# Reading a nanobody interface with a PsbP domain protein

The target is a bacterial PsbP C-terminal domain-containing protein, and the sequence used here may be just one domain of it. Its binding site combines strands, helices and glycine-rich loops, with hydrophobic side chains lying among several lysines and arginines.

Target sequence: MKRTIAALLCMMLGTGCATAYSLVEPRRAPIGDLYTVEPQIPWSAAKAGKMELWTVDGPALQAIRFINGLTDGDALFGGRDKEKRPKFRKAMTPTEIMEFVVDSLASSGLQKVEATNLRPEPFGDVPGFRFEMRFVYGGGLEGQGLVVGAVAKEKLYLIMYTGARAHYYAKHEEDVERLVRSVRMQ

The binder is a nanobody (VHH), a single antibody domain whose framework supports three binding loops, CDR1, CDR2 and CDR3.

Starting nanobody: QVQLVESGGGSAQPGGSLRLSCAVSGSIFFLYSMGWFRQAPGKQRELVARIDSFSGFTNYADSVKGRFTISRDNGWNTVYLQSNSLKPEDSAVYYCNVAWEGSSSLESYDYWGQGTQVTVSS

Predicted structure:
Amino acid sequence: MKRTIAALLCMMLGTGCATAYSLVEPRRAPIGDLYTVEPQIPWSAAKAGKMELWTVDGPALQAIRFINGLTDGDALFGGRDKEKRPKFRKAMTPTEIMEFVVDSLASSGLQKVEATNLRPEPFGDVPGFRFEMRFVYGGGLEGQGLVVGAVAKEKLYLIMYTGARAHYYAKHEEDVERLVRSVRMQ
Amino acid sequence: QVQLVESGGGSAQPGGSLRLSCAVSGSIFFLYSMGWFRQAPGKQRELVARIDSFSGFTNYADSVKGRFTISRDNGWNTVYLQSNSLKPEDSAVYYCNVAWEGSSSLESYDYWGQGTQVTVSS
Repeated sequence: MKRTIAALLCMMLGTGCATAYSLVEPRRAPIGDLYTVEPQIPWSAAKAGKMELWTVDGPALQAIRFINGLTDGDALFGGRDKEKRPKFRKAMTPTEIMEFVVDSLASSGLQKVEATNLRPEPFGDVPGFRFEMRFVYGGGLEGQGLVVGAVAKEKLYLIMYTGARAHYYAKHEEDVERLVRSVRMQ
Repeated sequence: QVQLVESGGGSAQPGGSLRLSCAVSGSIFFLYSMGWFRQAPGKQRELVARIDSFSGFTNYADSVKGRFTISRDNGWNTVYLQSNSLKPEDSAVYYCNVAWEGSSSLESYDYWGQGTQVTVSS
């Protein structure tokens, strides 16, 4: 399997110069120990903690973020102001989860974060939810997002797709929609 | 392991320019922020510039506003500091930093490079 997406990475002799990304081939892939998804195109992936990020054009332009099970009291993102970060509560309703996501994005520095069209949507075989977002990046670039997710066994699972509203979000939107529908819980 | 490697330092004349680069290895580039700090002999390390990972919002020390520009590539593997209109006061060791904190409260830490010297003639 030689469909490598890695750019020119390492010119140094004898030193490990590792890409920040690894290849996700367009076949069923695990997301942590929790569920699987089936991408239709290759993605570049990076992992840190309970979050995994996939991108084709670079996360400055578009990215999928997989949240691998937040527990009660967890923040969605890290940050400098730990006391002011929103925290997940296991009893949150979908409306409260949407507000938690919006507040978390605003506290991360995104501007004018708005969510719309919250509705039920299965997450694999678990009852879940879906909503859409608009926002502005720090430099004034308009952004767009899709969030799907569920609470299962008192943990929050999210798939969050974001990108620049002009071109890059739409470029892979259909691939992301198919990916979201492919979720299977393990 | 996460590693940060700075490059692009050296000597400059007053009014000159240098472009610093920080190559990030490992999977931390989507952390909360990436930045540049500096430390002159006998002084405390101070923020120079920072860019937030998700939002792309930038922040600069007052002493460098309008002269220095922080940026990164689309893949967030490299952070740059374009340092224009250099002054002798800008002489210091410059350090790249990325801040990482997962979605869990169990893990939070910062990563630092080894530093690159910038020397501006007086």

Numbering runs sequentially along each chain and follows no antibody scheme. All structures and binding changes here are computed predictions, not laboratory measurements. Each trial mutates the reference, meaning the best design so far, and is compared with it.

## Contacts across the three loops

Trial 1 makes p.Asp52Gln in CDR2, where the aspartate just grazes the target's Ser108. The mutation is predicted to impair binding. The variant cannot be placed reliably on the target, so its contacts are unknown. A short acidic side chain may help shape this loop, but the faint original contact does not explain the result.

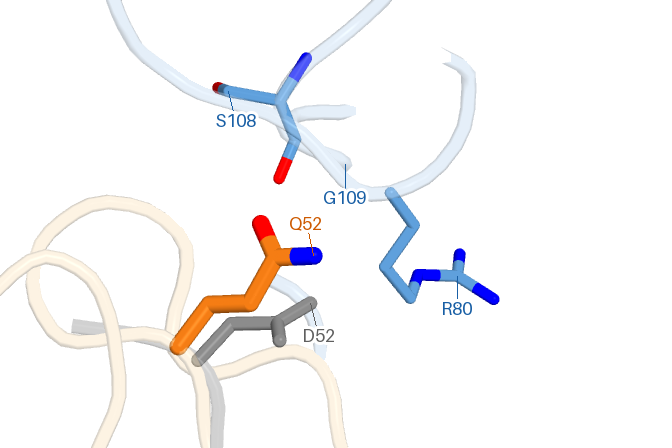
The site of p.Asp52Gln, with the old side chain in gray, the new one in orange, and target residues Arg80, Ser108 and Gly109 in blue. Here and below, any dashes link polar atoms that lie close in one sampled model; only those that persist from model to model count as bonds in the text.

Trial 2 combines p.Ser27Ile/p.Ser104Asp. Ser27 in CDR1 lightly touches the target's Ala20 and Ala46 to Ala48, while Ser104 in CDR3 brushes its Asp74. The pair ranks far lower, and no dependable complex emerges. Isoleucine might crowd the target's strand, or the new aspartate might repel Asp74, but the trial cannot separate these effects.

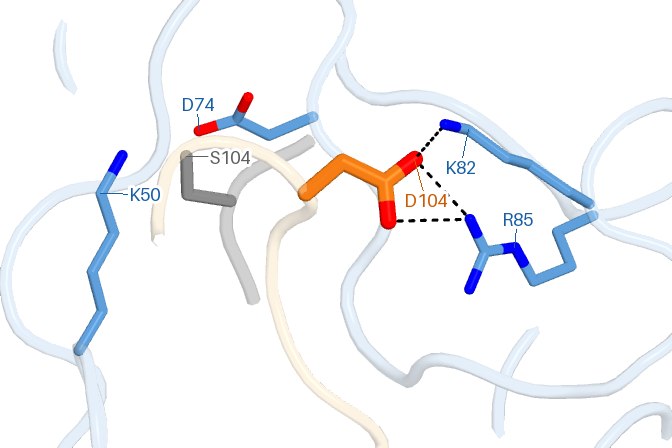
The p.Ser104Asp mutation with target residues Lys50, Asp74, Lys82 and Arg85.

Trial 3 introduces p.Tyr32Arg/p.Gly102Arg. Tyr32 in CDR1 lies against the target's Gly78, Gly79 and Arg80, and Gly102 in CDR3 skims Gly78. The change is expected to hurt binding greatly. The binding position becomes uncertain, plausibly because bulky, positive side chains suit a region near the target's Arg80 and Arg85 poorly.

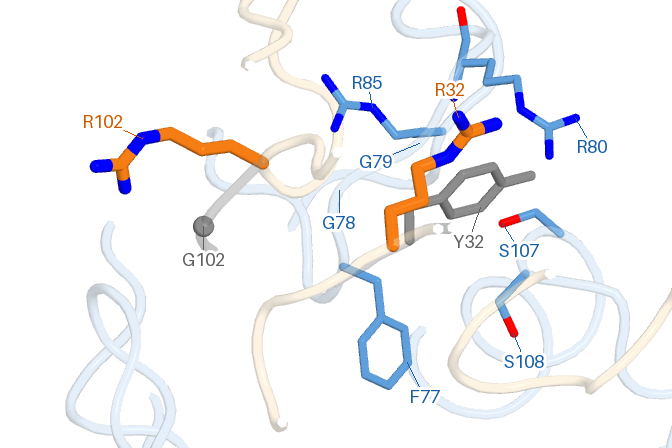
The p.Tyr32Arg/p.Gly102Arg variant laid onto the reference pose, with target residues including Gly78, Gly79, Arg80 and Arg85.

Trial 4 makes p.Glu101Ile in CDR3. The glutamate rests against the target's Lys82 and forms a salt bridge with it, a close pairing of opposite charges. The modelled interaction gets much weaker, leaving no trustworthy structure to inspect. Isoleucine cannot pair with lysine in this way, so the lost charge is a likely cause.

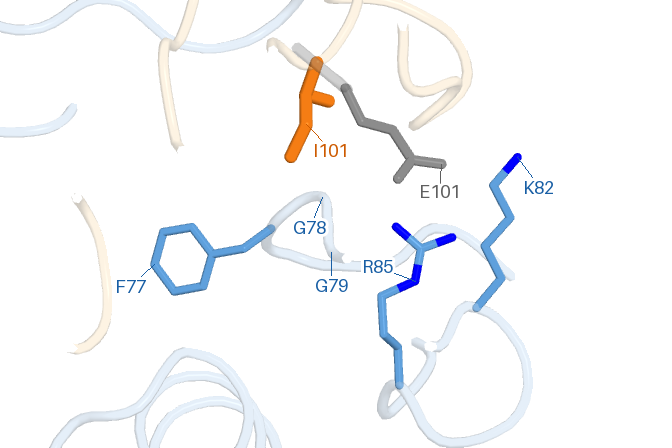
The p.Glu101Ile variant laid onto the reference pose, with target residues including Gly79, Lys82 and Arg85.

## Along CDR1 and CDR2

Trial 5 tests p.Gly26Gln at the start of CDR1, where glycine makes only glancing contact with the target's Ala18 and Ala20. The variant ranks lower and has no well-defined placement. The contacts offer little explanation, although glycine may permit a backbone bend that glutamine resists.

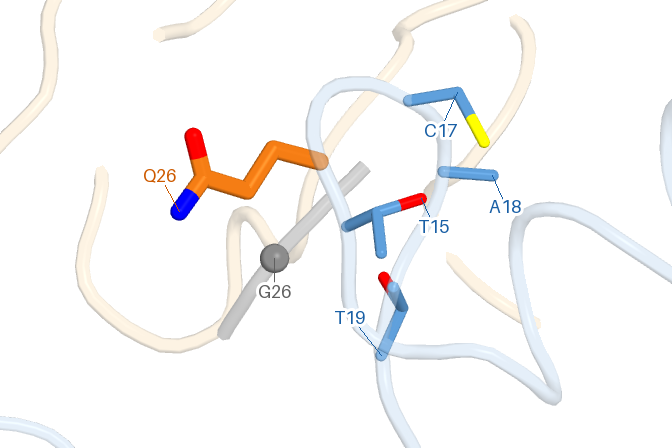
The p.Gly26Gln mutation with target residues Thr15, Cys17, Ala18 and Thr19.

Trial 6 makes p.Phe29Asn, replacing a CDR1 ring that leans on the target's Ala20 and Tyr21. This is predicted to be harmful, and the new contacts cannot be read with confidence. A small polar amide probably covers that largely nonpolar patch less well than phenylalanine does.

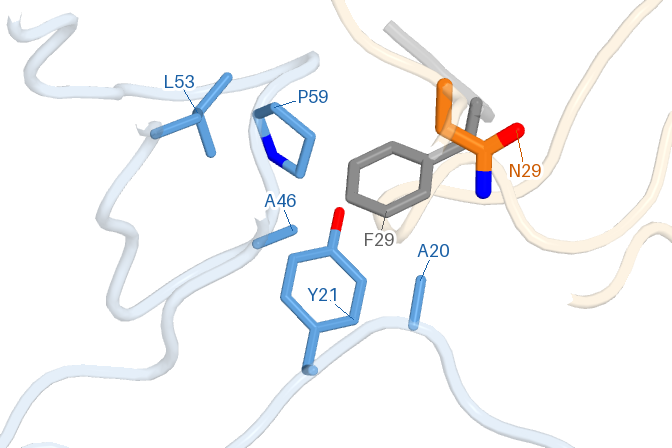
The p.Phe29Asn mutation among target residues Ala20, Tyr21, Ala46, Leu53 and Pro59.

Trial 7 tries p.Ser55Thr in CDR2. The serine sits against the target's Gly109 and Leu110, and its backbone hydrogen-bonds to that of the target's Gly138. The mutation is expected to hurt, and it yields no reliable arrangement of the two proteins. Threonine keeps the hydroxyl and adds only a methyl group, which suggests there is little spare room here.

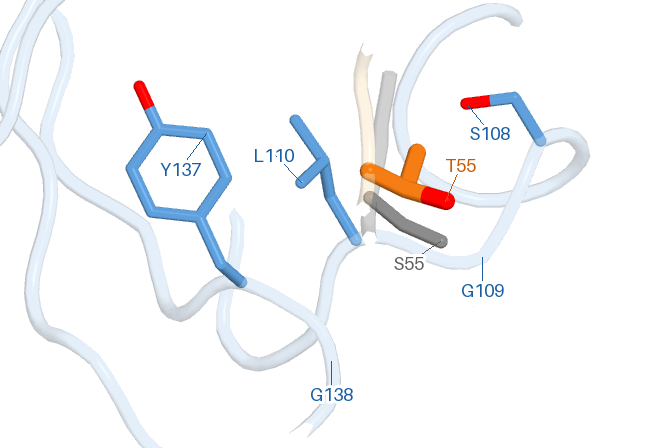
The p.Ser55Thr mutation with target residues Ser108, Gly109, Leu110, Tyr137 and Gly138.

Trial 8 makes p.Tyr32Asn, changing the CDR1 tyrosine that lies along the target's Gly78 to Arg80. It is predicted to be harmless, ranking about the same, and the starting design remains the reference. Asparagine still touches both glycines and hydrogen-bonds to the Gly78 backbone. That bond may offset the loss of the ring and its contact with Arg80.

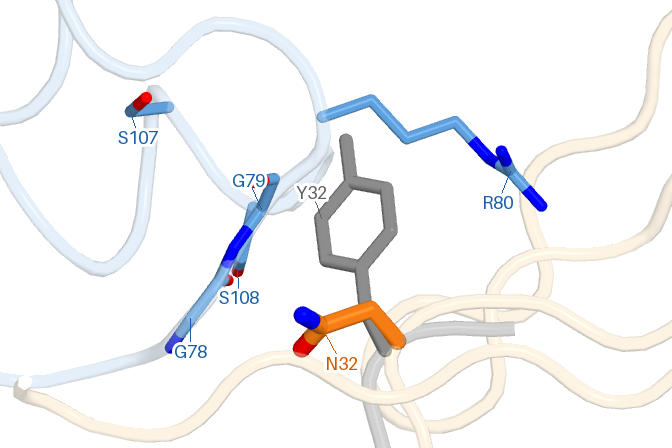
The p.Tyr32Asn mutation with target residues Gly78, Gly79, Arg80, Ser107 and Ser108.

## CDR3 and the CDR2 serine

Trial 9 tests p.Ser103Gln in CDR3, where the serine only just reaches the target's Lys50, Leu70, Asp74 and Ala75. The mutation is predicted to improve binding, and this variant becomes the reference.

Glutamine nestles against the target's Lys50, Ala75, Leu76 and Phe77. Its side chain hydrogen-bonds to the backbones of Lys50 and Leu76, while its own backbone bonds to that of Ala75. The longer side chain probably spans a gap that serine cannot. Even a hydrophobic residue such as leucine offers polar partners through its backbone.

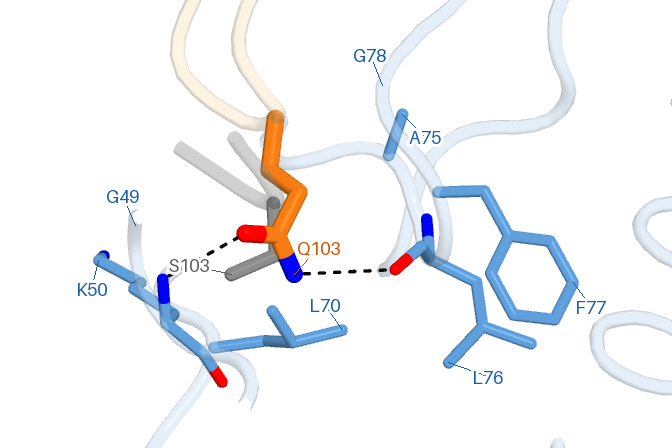
The p.Ser103Gln mutation with target residues including Lys50, Ala75, Leu76 and Phe77.

Trial 10 makes p.Ser55Leu. In the current reference, this serine keeps its contacts with the target's Gly109, Leu110 and Gly138 and also hydrogen-bonds to the backbone of its Ser108. The modelled interaction gets far weaker.

The nanobody shifts, and leucine meets the target's Phe77 instead. The binder's Phe54 and Phe57 find new contacts, but its Phe30 loses the target's Lys47, Ala48 and Met51. Together with the threonine result, this suggests that position 55 needs a small residue, and that bulk there can dislodge another loop.

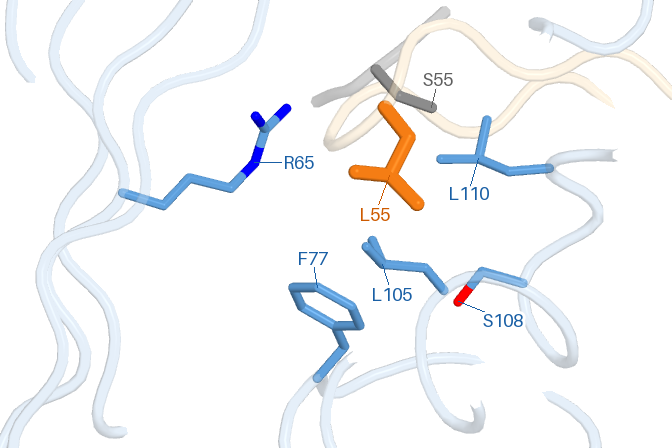
The p.Ser55Leu mutation, with the old binder laid onto the new pose and target residues Arg65, Phe77, Leu105, Ser108 and Leu110.

Trial 11 introduces p.Ser104Phe at the CDR3 serine that brushes the target's Asp74. It ranks far lower, with no convincing bound structure. So slight a contact does not account for this, though a large hydrophobic ring may disturb the loop.

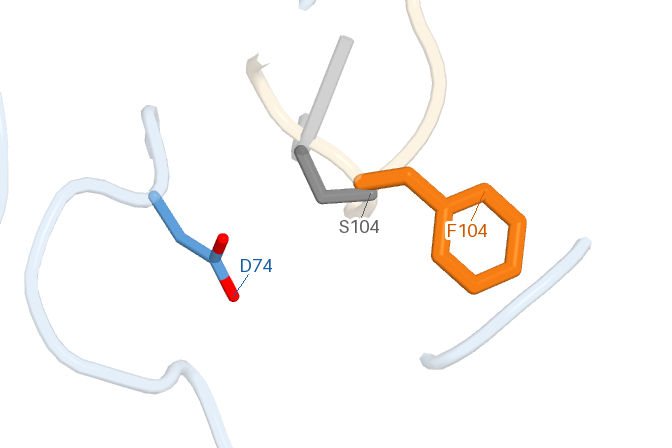
The p.Ser104Phe mutation with the target's Asp74.

Trial 12 makes p.Trp100Gly, removing a CDR3 side chain that rests on the target's Gly49 in the reference. The change is expected to help and is carried forward alongside Gln103. Glycine itself merely skims the target's Gly79, but the binder's Leu31 gains contact with the target's Met51. The benefit may therefore be indirect, with less bulk or a freer backbone letting neighbouring loops settle.

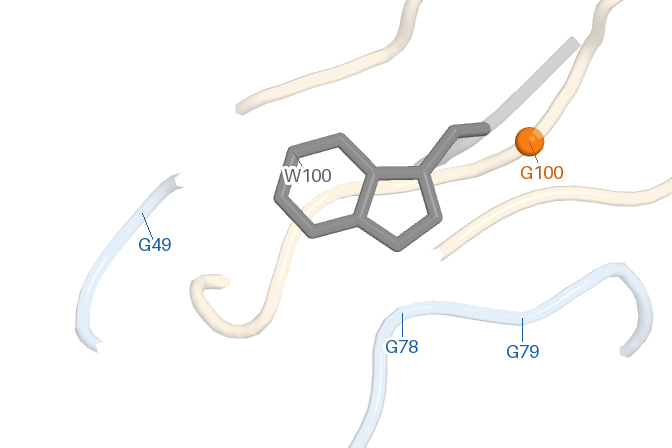
The p.Trp100Gly mutation with target residues Gly49, Gly78 and Gly79.

Trial 13 tests p.Gly102Leu, at a CDR3 glycine whose backbone now hydrogen-bonds to the target's Arg85. It is predicted to impair binding. Leucine touches the target's Gly49, and the binder's Tyr32 and Gln103 gain some packing. However, the Arg85 bond disappears, as do hydrogen bonds from the binder's Glu101 to the target's Gly79 and from Gln103 to the target's Lys50 and Ala75. Adding a side chain seems to pull CDR3 out of alignment with its partners.

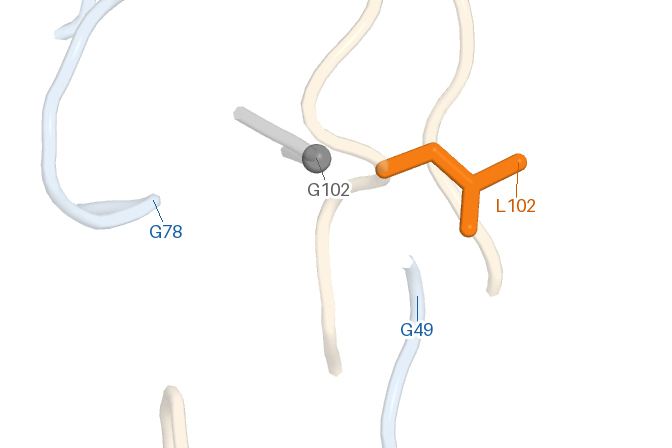
The p.Gly102Leu mutation with target residues Gly49 and Gly78.

## Around the hydrophobic patches

Trial 14 combines p.Gly56Gln/p.Phe57Ser in CDR2, where both original residues make only marginal contact with the target's Gly138. The pair ranks higher and joins Gly100 and Gln103 in the reference.

Gln56 still only grazes Gly138, while Ser57 settles against the target's Gly109. Elsewhere, the binder's Phe29, Asp52 and Phe54 gain contact with the target's Ala20, Ser108 and Met160, respectively. The loop may be seated better as a whole, though neither mutation can be credited alone.

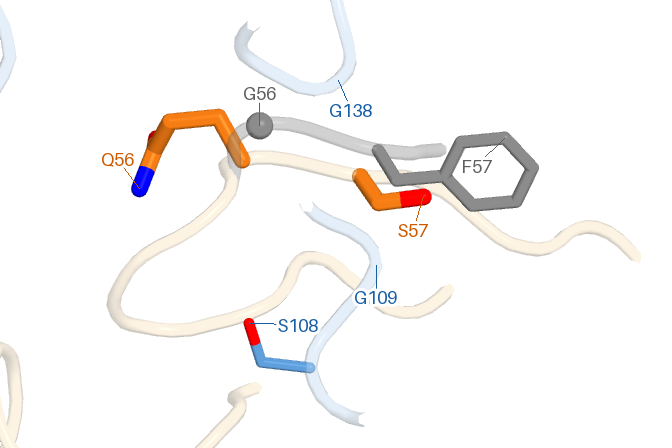
The p.Gly56Gln/p.Phe57Ser pair with target residues Ser108, Gly109 and Gly138.

Trial 15 makes p.Leu31Asn/p.Gly102Asp. Leu31 in CDR1 fits against the target's Ala48, Met51 and Phe77 and shares a backbone hydrogen bond with its Gly78. The binder's Gly102 lightly touches the target's Phe77, Gly78 and Arg85. The combination is predicted to be harmful.

Neither new residue holds a consistent contact. The binder's Ser27, Tyr32 and Asp52 also lose interactions, although its Gln56 and Asn74 gain some. Lost hydrophobic packing at position 31 could be responsible, as could a side chain at 102, which would agree with trial 13.

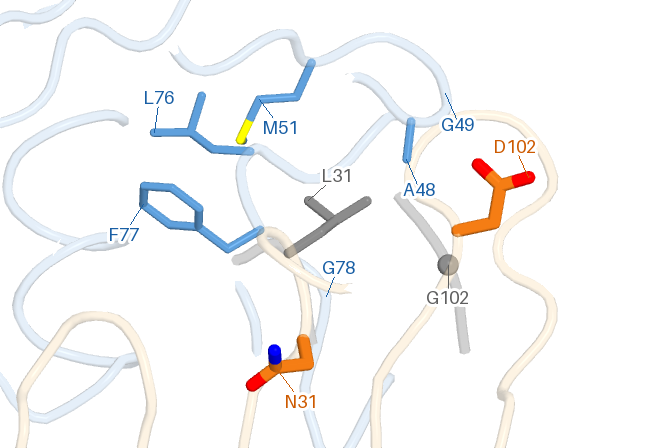
The p.Leu31Asn/p.Gly102Asp pair with target residues including Ala48, Met51, Phe77 and Gly78.

Trial 16 pairs p.Phe29Leu/p.Tyr32Thr in CDR1. The phenylalanine covers the target's Ala20, Tyr21 and Ala46, and the tyrosine meets its Gly78. The modelled interaction gets much weaker.

Leucine retains only Ala46, while threonine keeps Gly78. The binder's Gln56 and Asn74 again gain contacts, but its Phe30, Glu101 and Gln103 lose some. Trials 6 and 8 make the missing ring at 29 the likelier cause, but threonine at 32 is not tested alone.

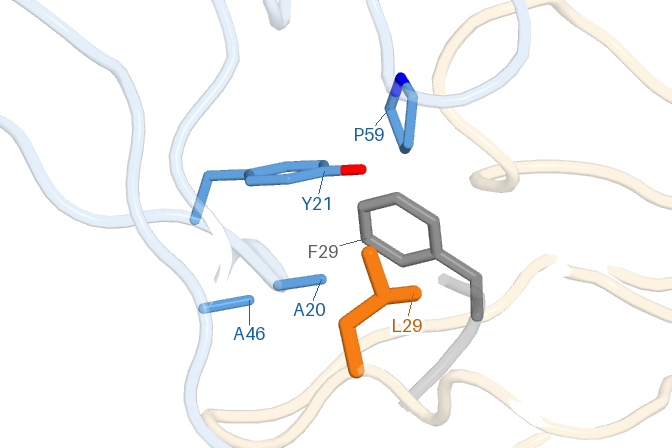
The p.Phe29Leu mutation, with the old binder laid onto the new pose and target residues Ala20, Tyr21, Ala46 and Pro59.

Trial 17 makes p.Phe54Tyr in CDR2, where the ring sits among the target's Arg65, Phe77, Leu105, Leu110, Met160 and Thr162. The variant ranks lower. Tyrosine loses Met160 and Thr162 while keeping the other partners. A hydroxyl is costly to bury without a hydrogen bond, so it probably stops the ring from sitting as deeply in this mostly hydrophobic pocket.

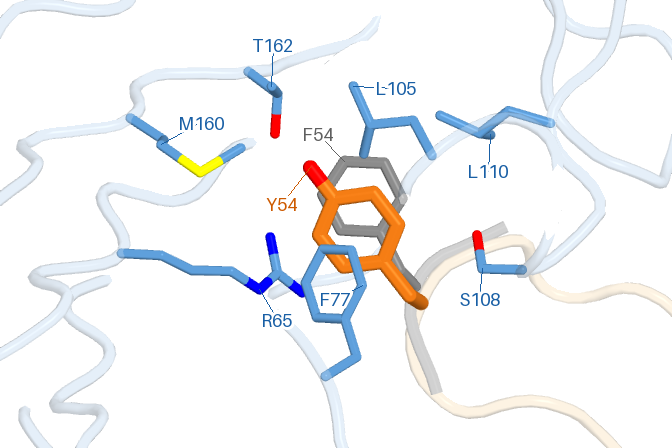
The p.Phe54Tyr mutation with target residues including Arg65, Phe77, Leu105, Leu110, Met160 and Thr162.

## The interface as a whole

The best design overall comes from trial 14 and carries p.Gly56Gln/p.Phe57Ser/p.Trp100Gly/p.Ser103Gln. It ranks far higher than the starting nanobody, and its interface is predicted with confidence.

Final nanobody: QVQLVESGGGSAQPGGSLRLSCAVSGSIFFLYSMGWFRQAPGKQRELVARIDSFSQSTNYADSVKGRFTISRDNGWNTVYLQSNSLKPEDSAVYYCNVAGEGQSSLESYDYWGQGTQVTVSS

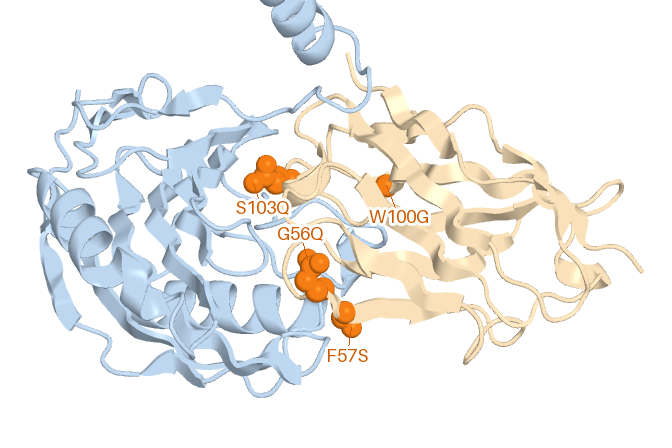
The whole final complex, with the target in pale blue, the binder in pale orange, and side chains that differ from the start as orange spheres.

The predictions favor a hydrophobic centre built from CDR1 and CDR2. The binder's Phe54 fills the pocket around the target's Phe77, Leu105 and Leu110, and its Phe29 covers the target's Ala20, Tyr21 and Ala46. Its Phe30 and Leu31 lie over the target's Ala48 and Met51, although Phe30 is never mutated and Leu31 changes only in a pair. The framework's Asn74, Gly75 and Trp76 add contacts that are also untested.

Around that centre, the predictions favor polar residues that reach the target's backbone or complement its charge. On the binder, that means a small serine at 55, a longer glutamine at 103, and a glutamate at 101 that pairs with the target's Lys82 and Arg85. Glycine is preferred over the alternatives tried at 26, 100 and 102, and Gln56 and Ser57 are favored together. Position 32 accepts either tyrosine or asparagine.

The changes to the binder that the predictions discourage are extra bulk at 55, 102 or 104, a hydroxyl on the ring at 54, loss of the ring at 29, and loss of the acidic side chain at 52 or 101. Added positive charge near the target's Arg80 and Arg85 also looks unfavorable, though that inference rests on a double mutation.